The target is a bacterial antibiotic biosynthesis monooxygenase.

Target sequence: MAGKVYVLASFKPADGKKDEVEAVLRGMCAPTRNEPGNEIYDLHAKTAGSDDGDSFHLFERYVDAAALDAHRETDHYKNYRATIMDLLAEPIHVVVMEGVDVAG

Starting nanobody, numbered sequentially along the chain: ELQLVESGGGLVQAGGSLTVSCAASGRTSSIIAMGWSRQAPGKERELVAGIDNGGDTYYADTVKGRFTISRDNAKNTLYLQMNSLKPEDTAMYYCAAKTDPNGTEGFDYWGQGTQVTVSG

All structures and outcomes here are computed predictions, not laboratory measurements.

## Step 1: Y58S

Does the nanobody bind the target better with Y58S?

Prediction: No, worse. In the binder's CDR2, Y58 lies against target V63, D64, A66 and A67 and hydrogen-bonds to D64. Serine probably cannot span this patch, although the variant cannot be placed reliably. The starting design remains the current lead.

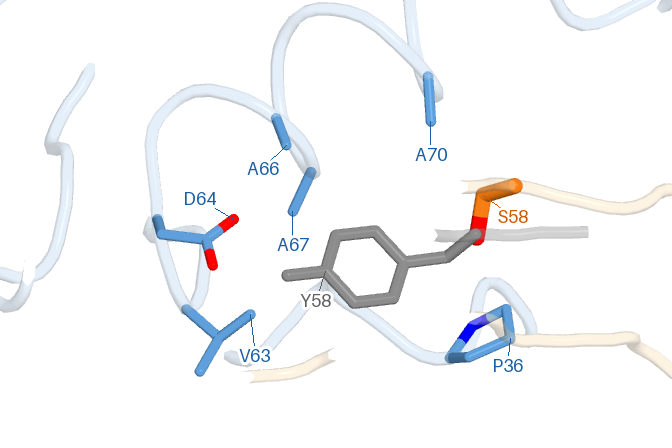
Y58S with target P36, V63, D64, A66, A67 and A70, showing the old side chain in gray, the new in orange and target residues in blue. In every panel, a dashed line is a polar contact in that particular model; the description keeps to bonds found in a majority of the models.

## Step 2: T57I

Would T57I make the nanobody bind any differently from the current lead?

Prediction: Yes, more strongly. Both threonine and isoleucine at this CDR2 position only graze target A70. Nearby, binder D52 gains contact with target P36, and binder D56 with target T74, so the benefit may come from how the loop settles. T57I is carried forward.

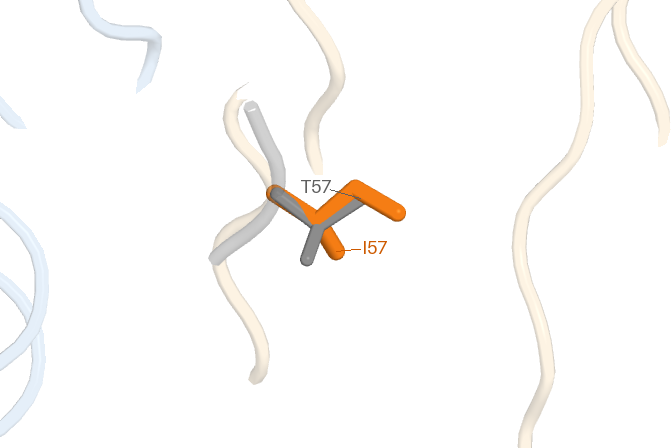
T57I, with no target residue near enough to draw.

## Step 3: Y59P

Does the Y59P variant outperform the current lead at binding?

Prediction: No, it underperforms badly and is dropped. Binder Y59 hardly reaches target A66, so lost contact explains little. The variant's pose is uncertain, but proline may distort the CDR2 backbone next to Y58.

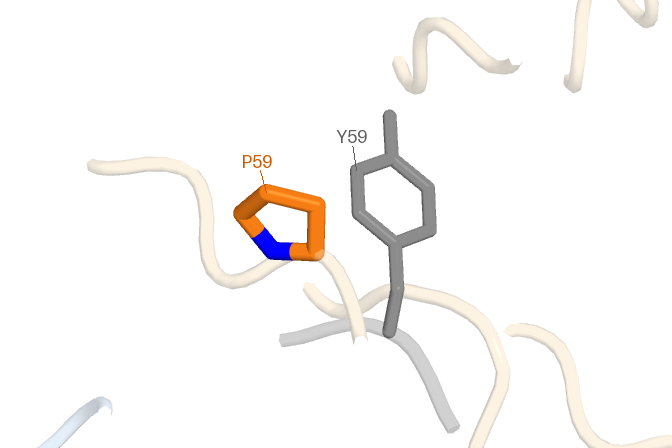
Y59P, with no target residue within drawing range.

## Step 4: K98F

Does K98F favor binding or disfavor it?

Prediction: It strongly disfavors it. From the binder's CDR3, K98 hydrogen-bonds to the backbone of target R33, E35 and N38 and rests against P36. A phenylalanine side chain cannot donate those bonds, which may be why no dependable pose emerges. Lysine stays.

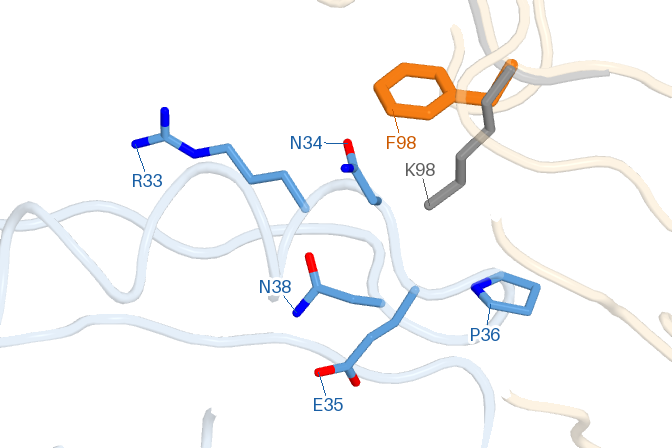
K98F laid onto the current lead's pose, with target R33, N34, E35, P36 and N38.

## Step 5: K98T

Is binding impaired by K98T?

Prediction: Yes, severely, and the current lead stands. The variant has no clear placement. Threonine can donate a hydrogen bond, but it is uncharged and probably too short to reach the target backbone that lysine engages.

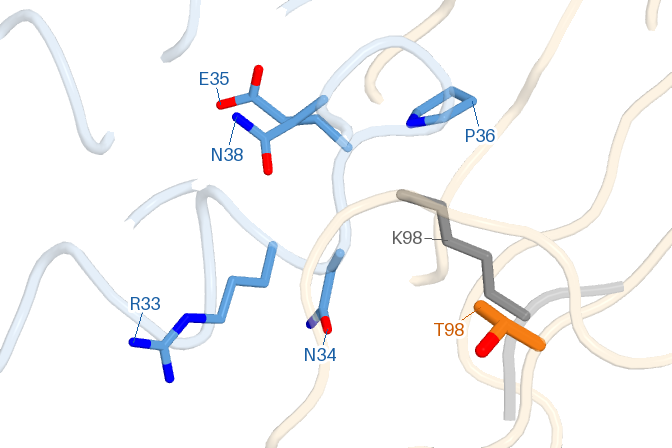
K98T overlaid on the current lead's pose, beside target R33, N34, E35, P36 and N38.

## Step 6: A33N

Does the nanobody bind better with A33N?

Prediction: No, far worse. Binder A33, in CDR1, only brushes target N34. Asparagine leaves the complex poorly defined, perhaps because a larger, polar group lacks room here. Alanine is retained.

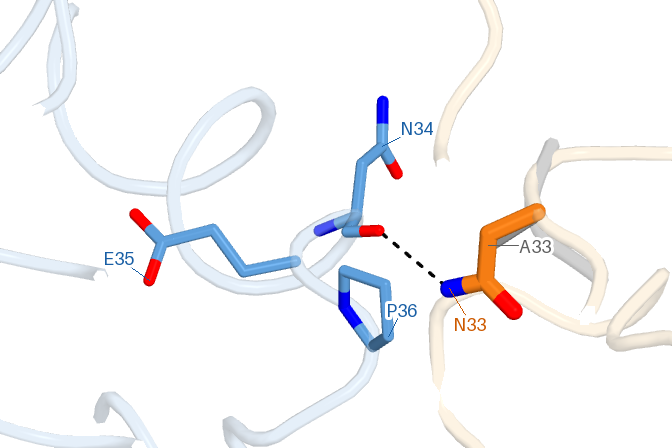
A33N with target N34, E35 and P36.

## Step 7: Y58L

Would the nanobody bind any differently with Y58L?

Prediction: Yes, much more weakly. In the current lead, Y58 contacts target P36, V63, D64, A66 and A67, with its hydrogen bond to D64. Leucine, which lacks both the flat ring and the hydroxyl, gives no trustworthy pose. Hydrophobicity alone seems insufficient, and tyrosine stays.

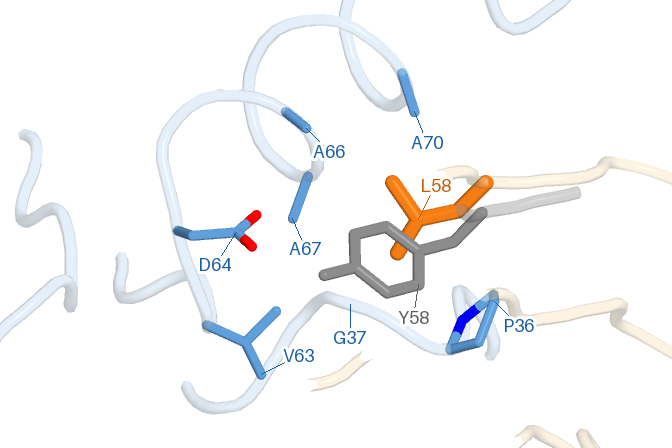
Y58L with target P36, G37, V63, D64, A66, A67 and A70.

## Step 8: N102Y

Does the N102Y variant outperform the current lead?

Prediction: Yes, it outperforms it. In CDR3, asparagine scarcely meets R33 on a target helix, whereas tyrosine packs against it, a pairing that often suits rings and arginine. Binder T104 also gains a backbone hydrogen bond to target R61, while binder K98 loses its packing against target P36. N102Y joins the current lead.

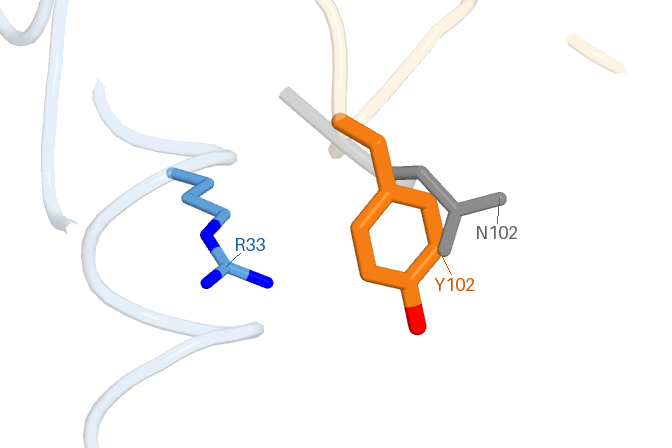
N102Y beside target R33.

## Step 9: Y58H

Does Y58H favor binding or disfavor it?

Prediction: It heavily disfavors it and is discarded. The variant cannot be positioned with confidence. Histidine is aromatic, but smaller and more polar than tyrosine, so it plausibly covers target V63, A66 and A67 poorly and may miss the bond to D64.

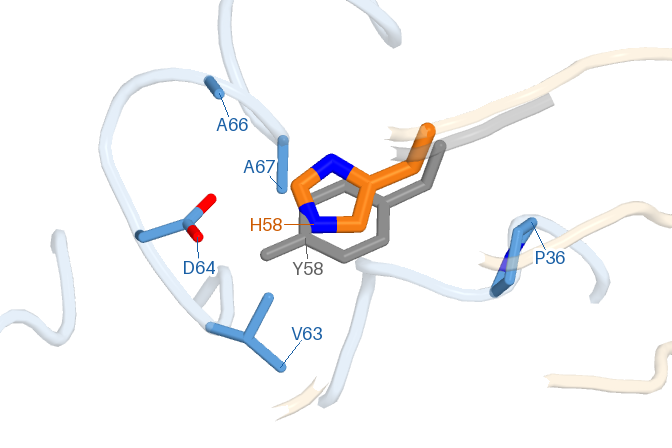
Y58H with target P36, V63, D64, A66 and A67.

## Step 10: G50V

Is binding impaired by G50V?

Prediction: Yes, greatly. Binder G50, in CDR2, makes only faint contact with target P36, and valine yields no settled pose. A branched side chain may crowd that proline or neighboring binder residues. Glycine is kept.

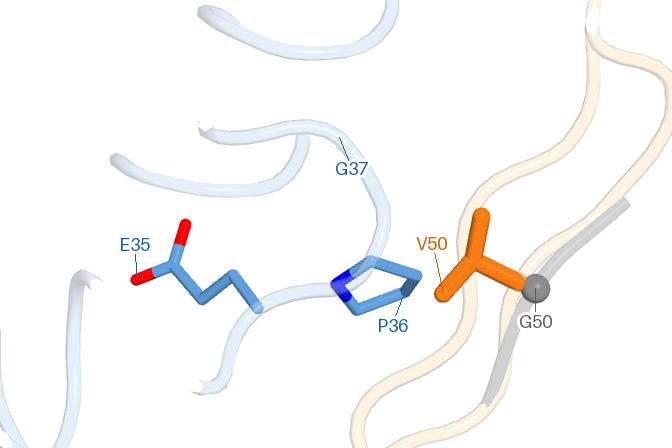
G50V laid onto the current lead's pose, with target E35, P36 and G37.

## Step 11: Y102W

Does the nanobody bind better with Y102W?

Prediction: No, much worse. Binder Y102 lies against target R33, but with tryptophan the arrangement becomes uncertain. The bulkier double ring may not fit where a single ring does. Tyrosine remains.

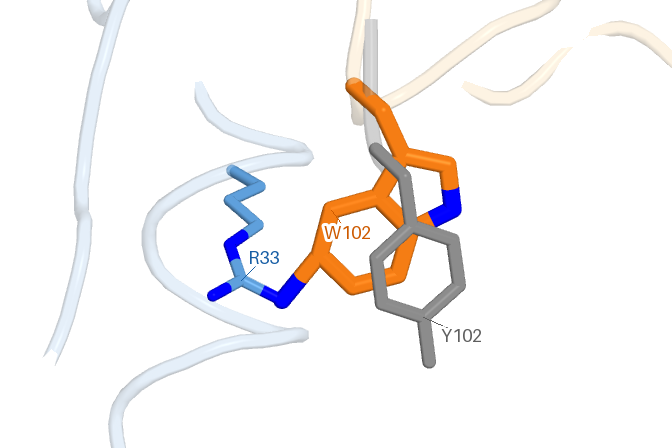
Y102W beside target R33.

## Step 12: D52K

Would D52K leave the nanobody binding any differently?

Prediction: Yes, far more weakly. In CDR2, D52 sits against target N34 and P36. Lysine adds length and reverses the charge, and without a reliable pose these effects cannot be separated. The current lead is unchanged.

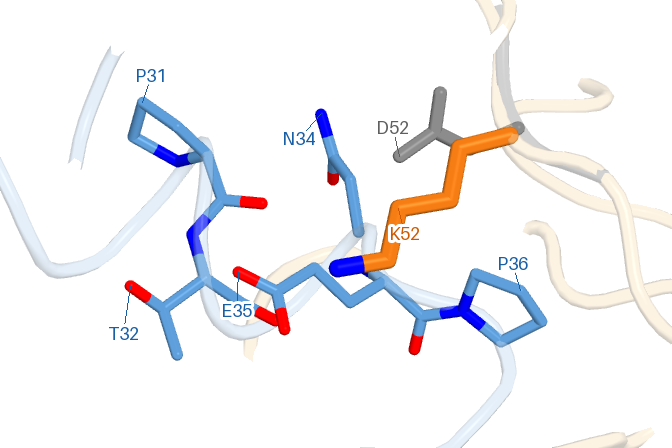
D52K overlaid on the current lead's pose, with target P31, T32, N34, E35 and P36.

## Step 13: A33L

Does the A33L variant outperform the current lead?

Prediction: No, it falls far short and is set aside. Binder A33 now nestles against target P36, while leucine gives no convincing placement. Since polar asparagine and nonpolar leucine both fare badly, size is the likelier problem.

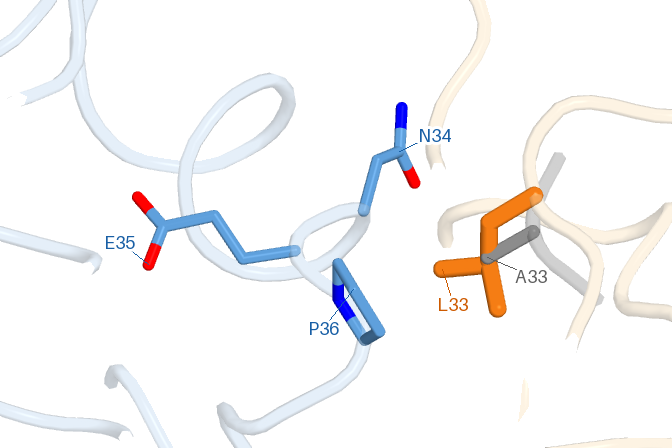
A33L with target N34, E35 and P36.

## Step 14: K98Y

Does K98Y favor binding or disfavor it?

Prediction: It sharply disfavors it, so lysine stays. The variant's pose is unresolved. Tyrosine's hydroxyl presumably cannot replace a charged amino group that bonds to the backbone of target R33, E35 and N38 at once.

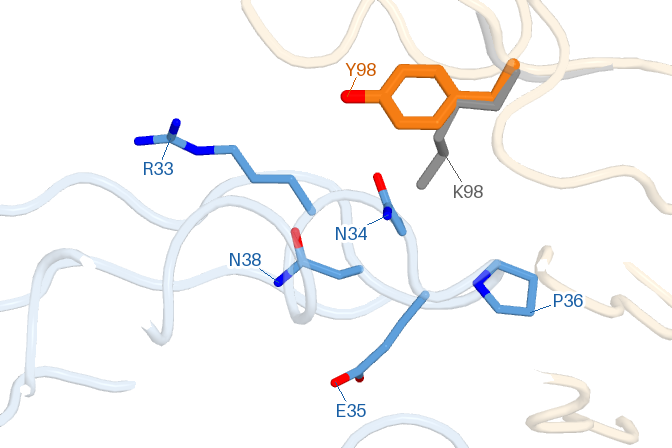
K98Y laid onto the current lead's pose, with target R33, N34, E35, P36 and N38.

## Step 15: D52S

Is binding impaired by D52S?

Prediction: Not at all; it is greatly enhanced. Binder D52 packs against target N34 and P36, whereas serine only skims them, so added contact is not the explanation. A small, neutral residue may ease crowding or avoid burying a charge, which also fits the poor result with lysine. D52S is carried forward.

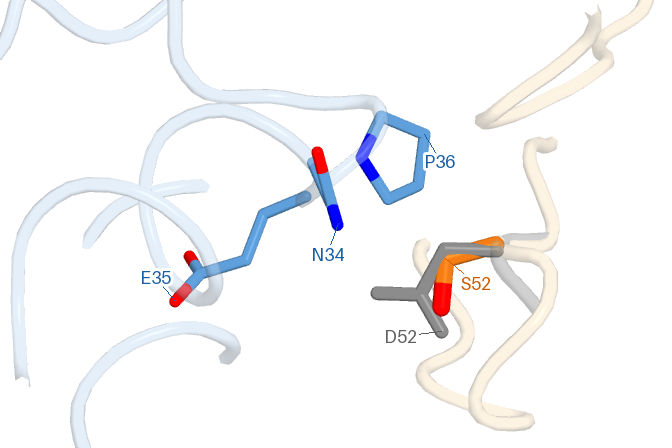
D52S with target N34, E35 and P36.

## Step 16: Y58F

Does the nanobody bind better with Y58F?

Prediction: No, worse. Phenylalanine preserves the packing against target V63, D64, A66 and A67 but loses the hydrogen bond to D64. Only the hydroxyl is removed, suggesting that this bond contributes in its own right. Tyrosine is retained.

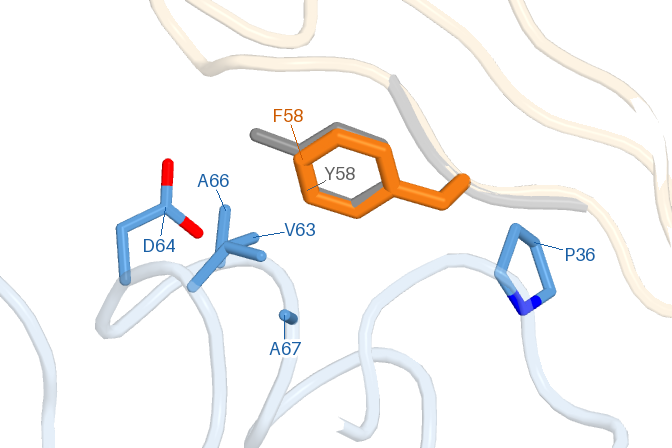
Y58F with target P36, V63, D64, A66 and A67.

## Step 17: G103N

Would G103N make the nanobody bind any differently from the current lead?

Prediction: Yes, more strongly. Glycine and asparagine at this CDR3 position both have only marginal contact with target E39. Neighboring binder T104 gains packing against target I40, so the effect may be indirect, through loop shape. G103N is kept.

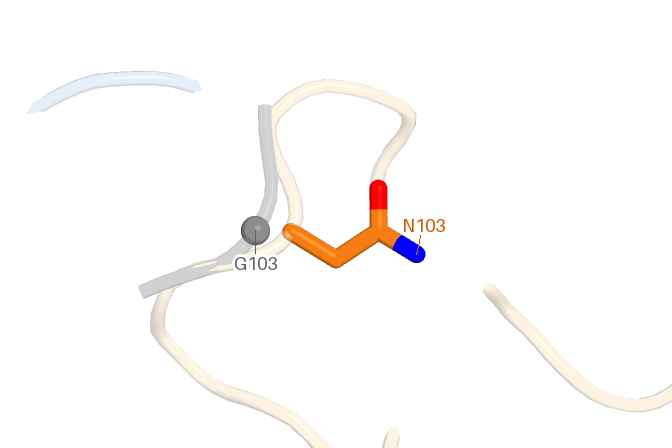
G103N, with no target residue close enough to show.

## The resulting design

The best design overall is D52S+T57I+N102Y+G103N. It is predicted to bind far better than the start, with a confidently modelled interface.

Final sequence: ELQLVESGGGLVQAGGSLTVSCAASGRTSSIIAMGWSRQAPGKERELVAGISNGGDIYYADTVKGRFTISRDNAKNTLYLQMNSLKPEDTAMYYCAAKTDPYNTEGFDYWGQGTQVTVSG

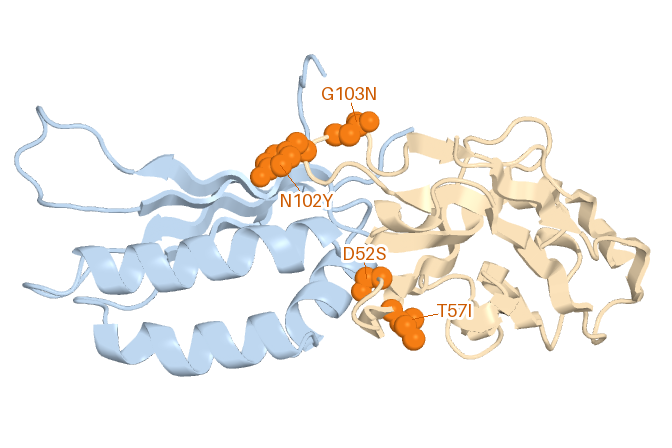
The whole final complex, with the target in pale blue, the binder in pale orange and side chains that differ from the start as orange spheres.

## What this target wants

The predictions favor two anchors on the binder. Lysine at 98 bonds to the backbone of target R33, E35 and N38. Tyrosine at 58 covers target V63, D64, A66 and A67 and offers D64 a hydroxyl. Every replacement tried at either anchor weakens predicted binding.

Near target N34 and P36, the predictions favor small, uncharged binder residues: A33, G50 and S52. Target R33 is best served by binder Y102, which both packs against it and hydrogen-bonds to it in the final model. Binder I57 and N103 seem to help indirectly, possibly by bringing binder D56 to target T74 and binder T104 to target I40. Binder I32, L47, P101 and F107 add packing, but their alternatives are untested.

On the binder, the predictions argue against extra bulk at 33 or 50, aspartate or lysine at 52, proline at 59 and tryptophan at 102.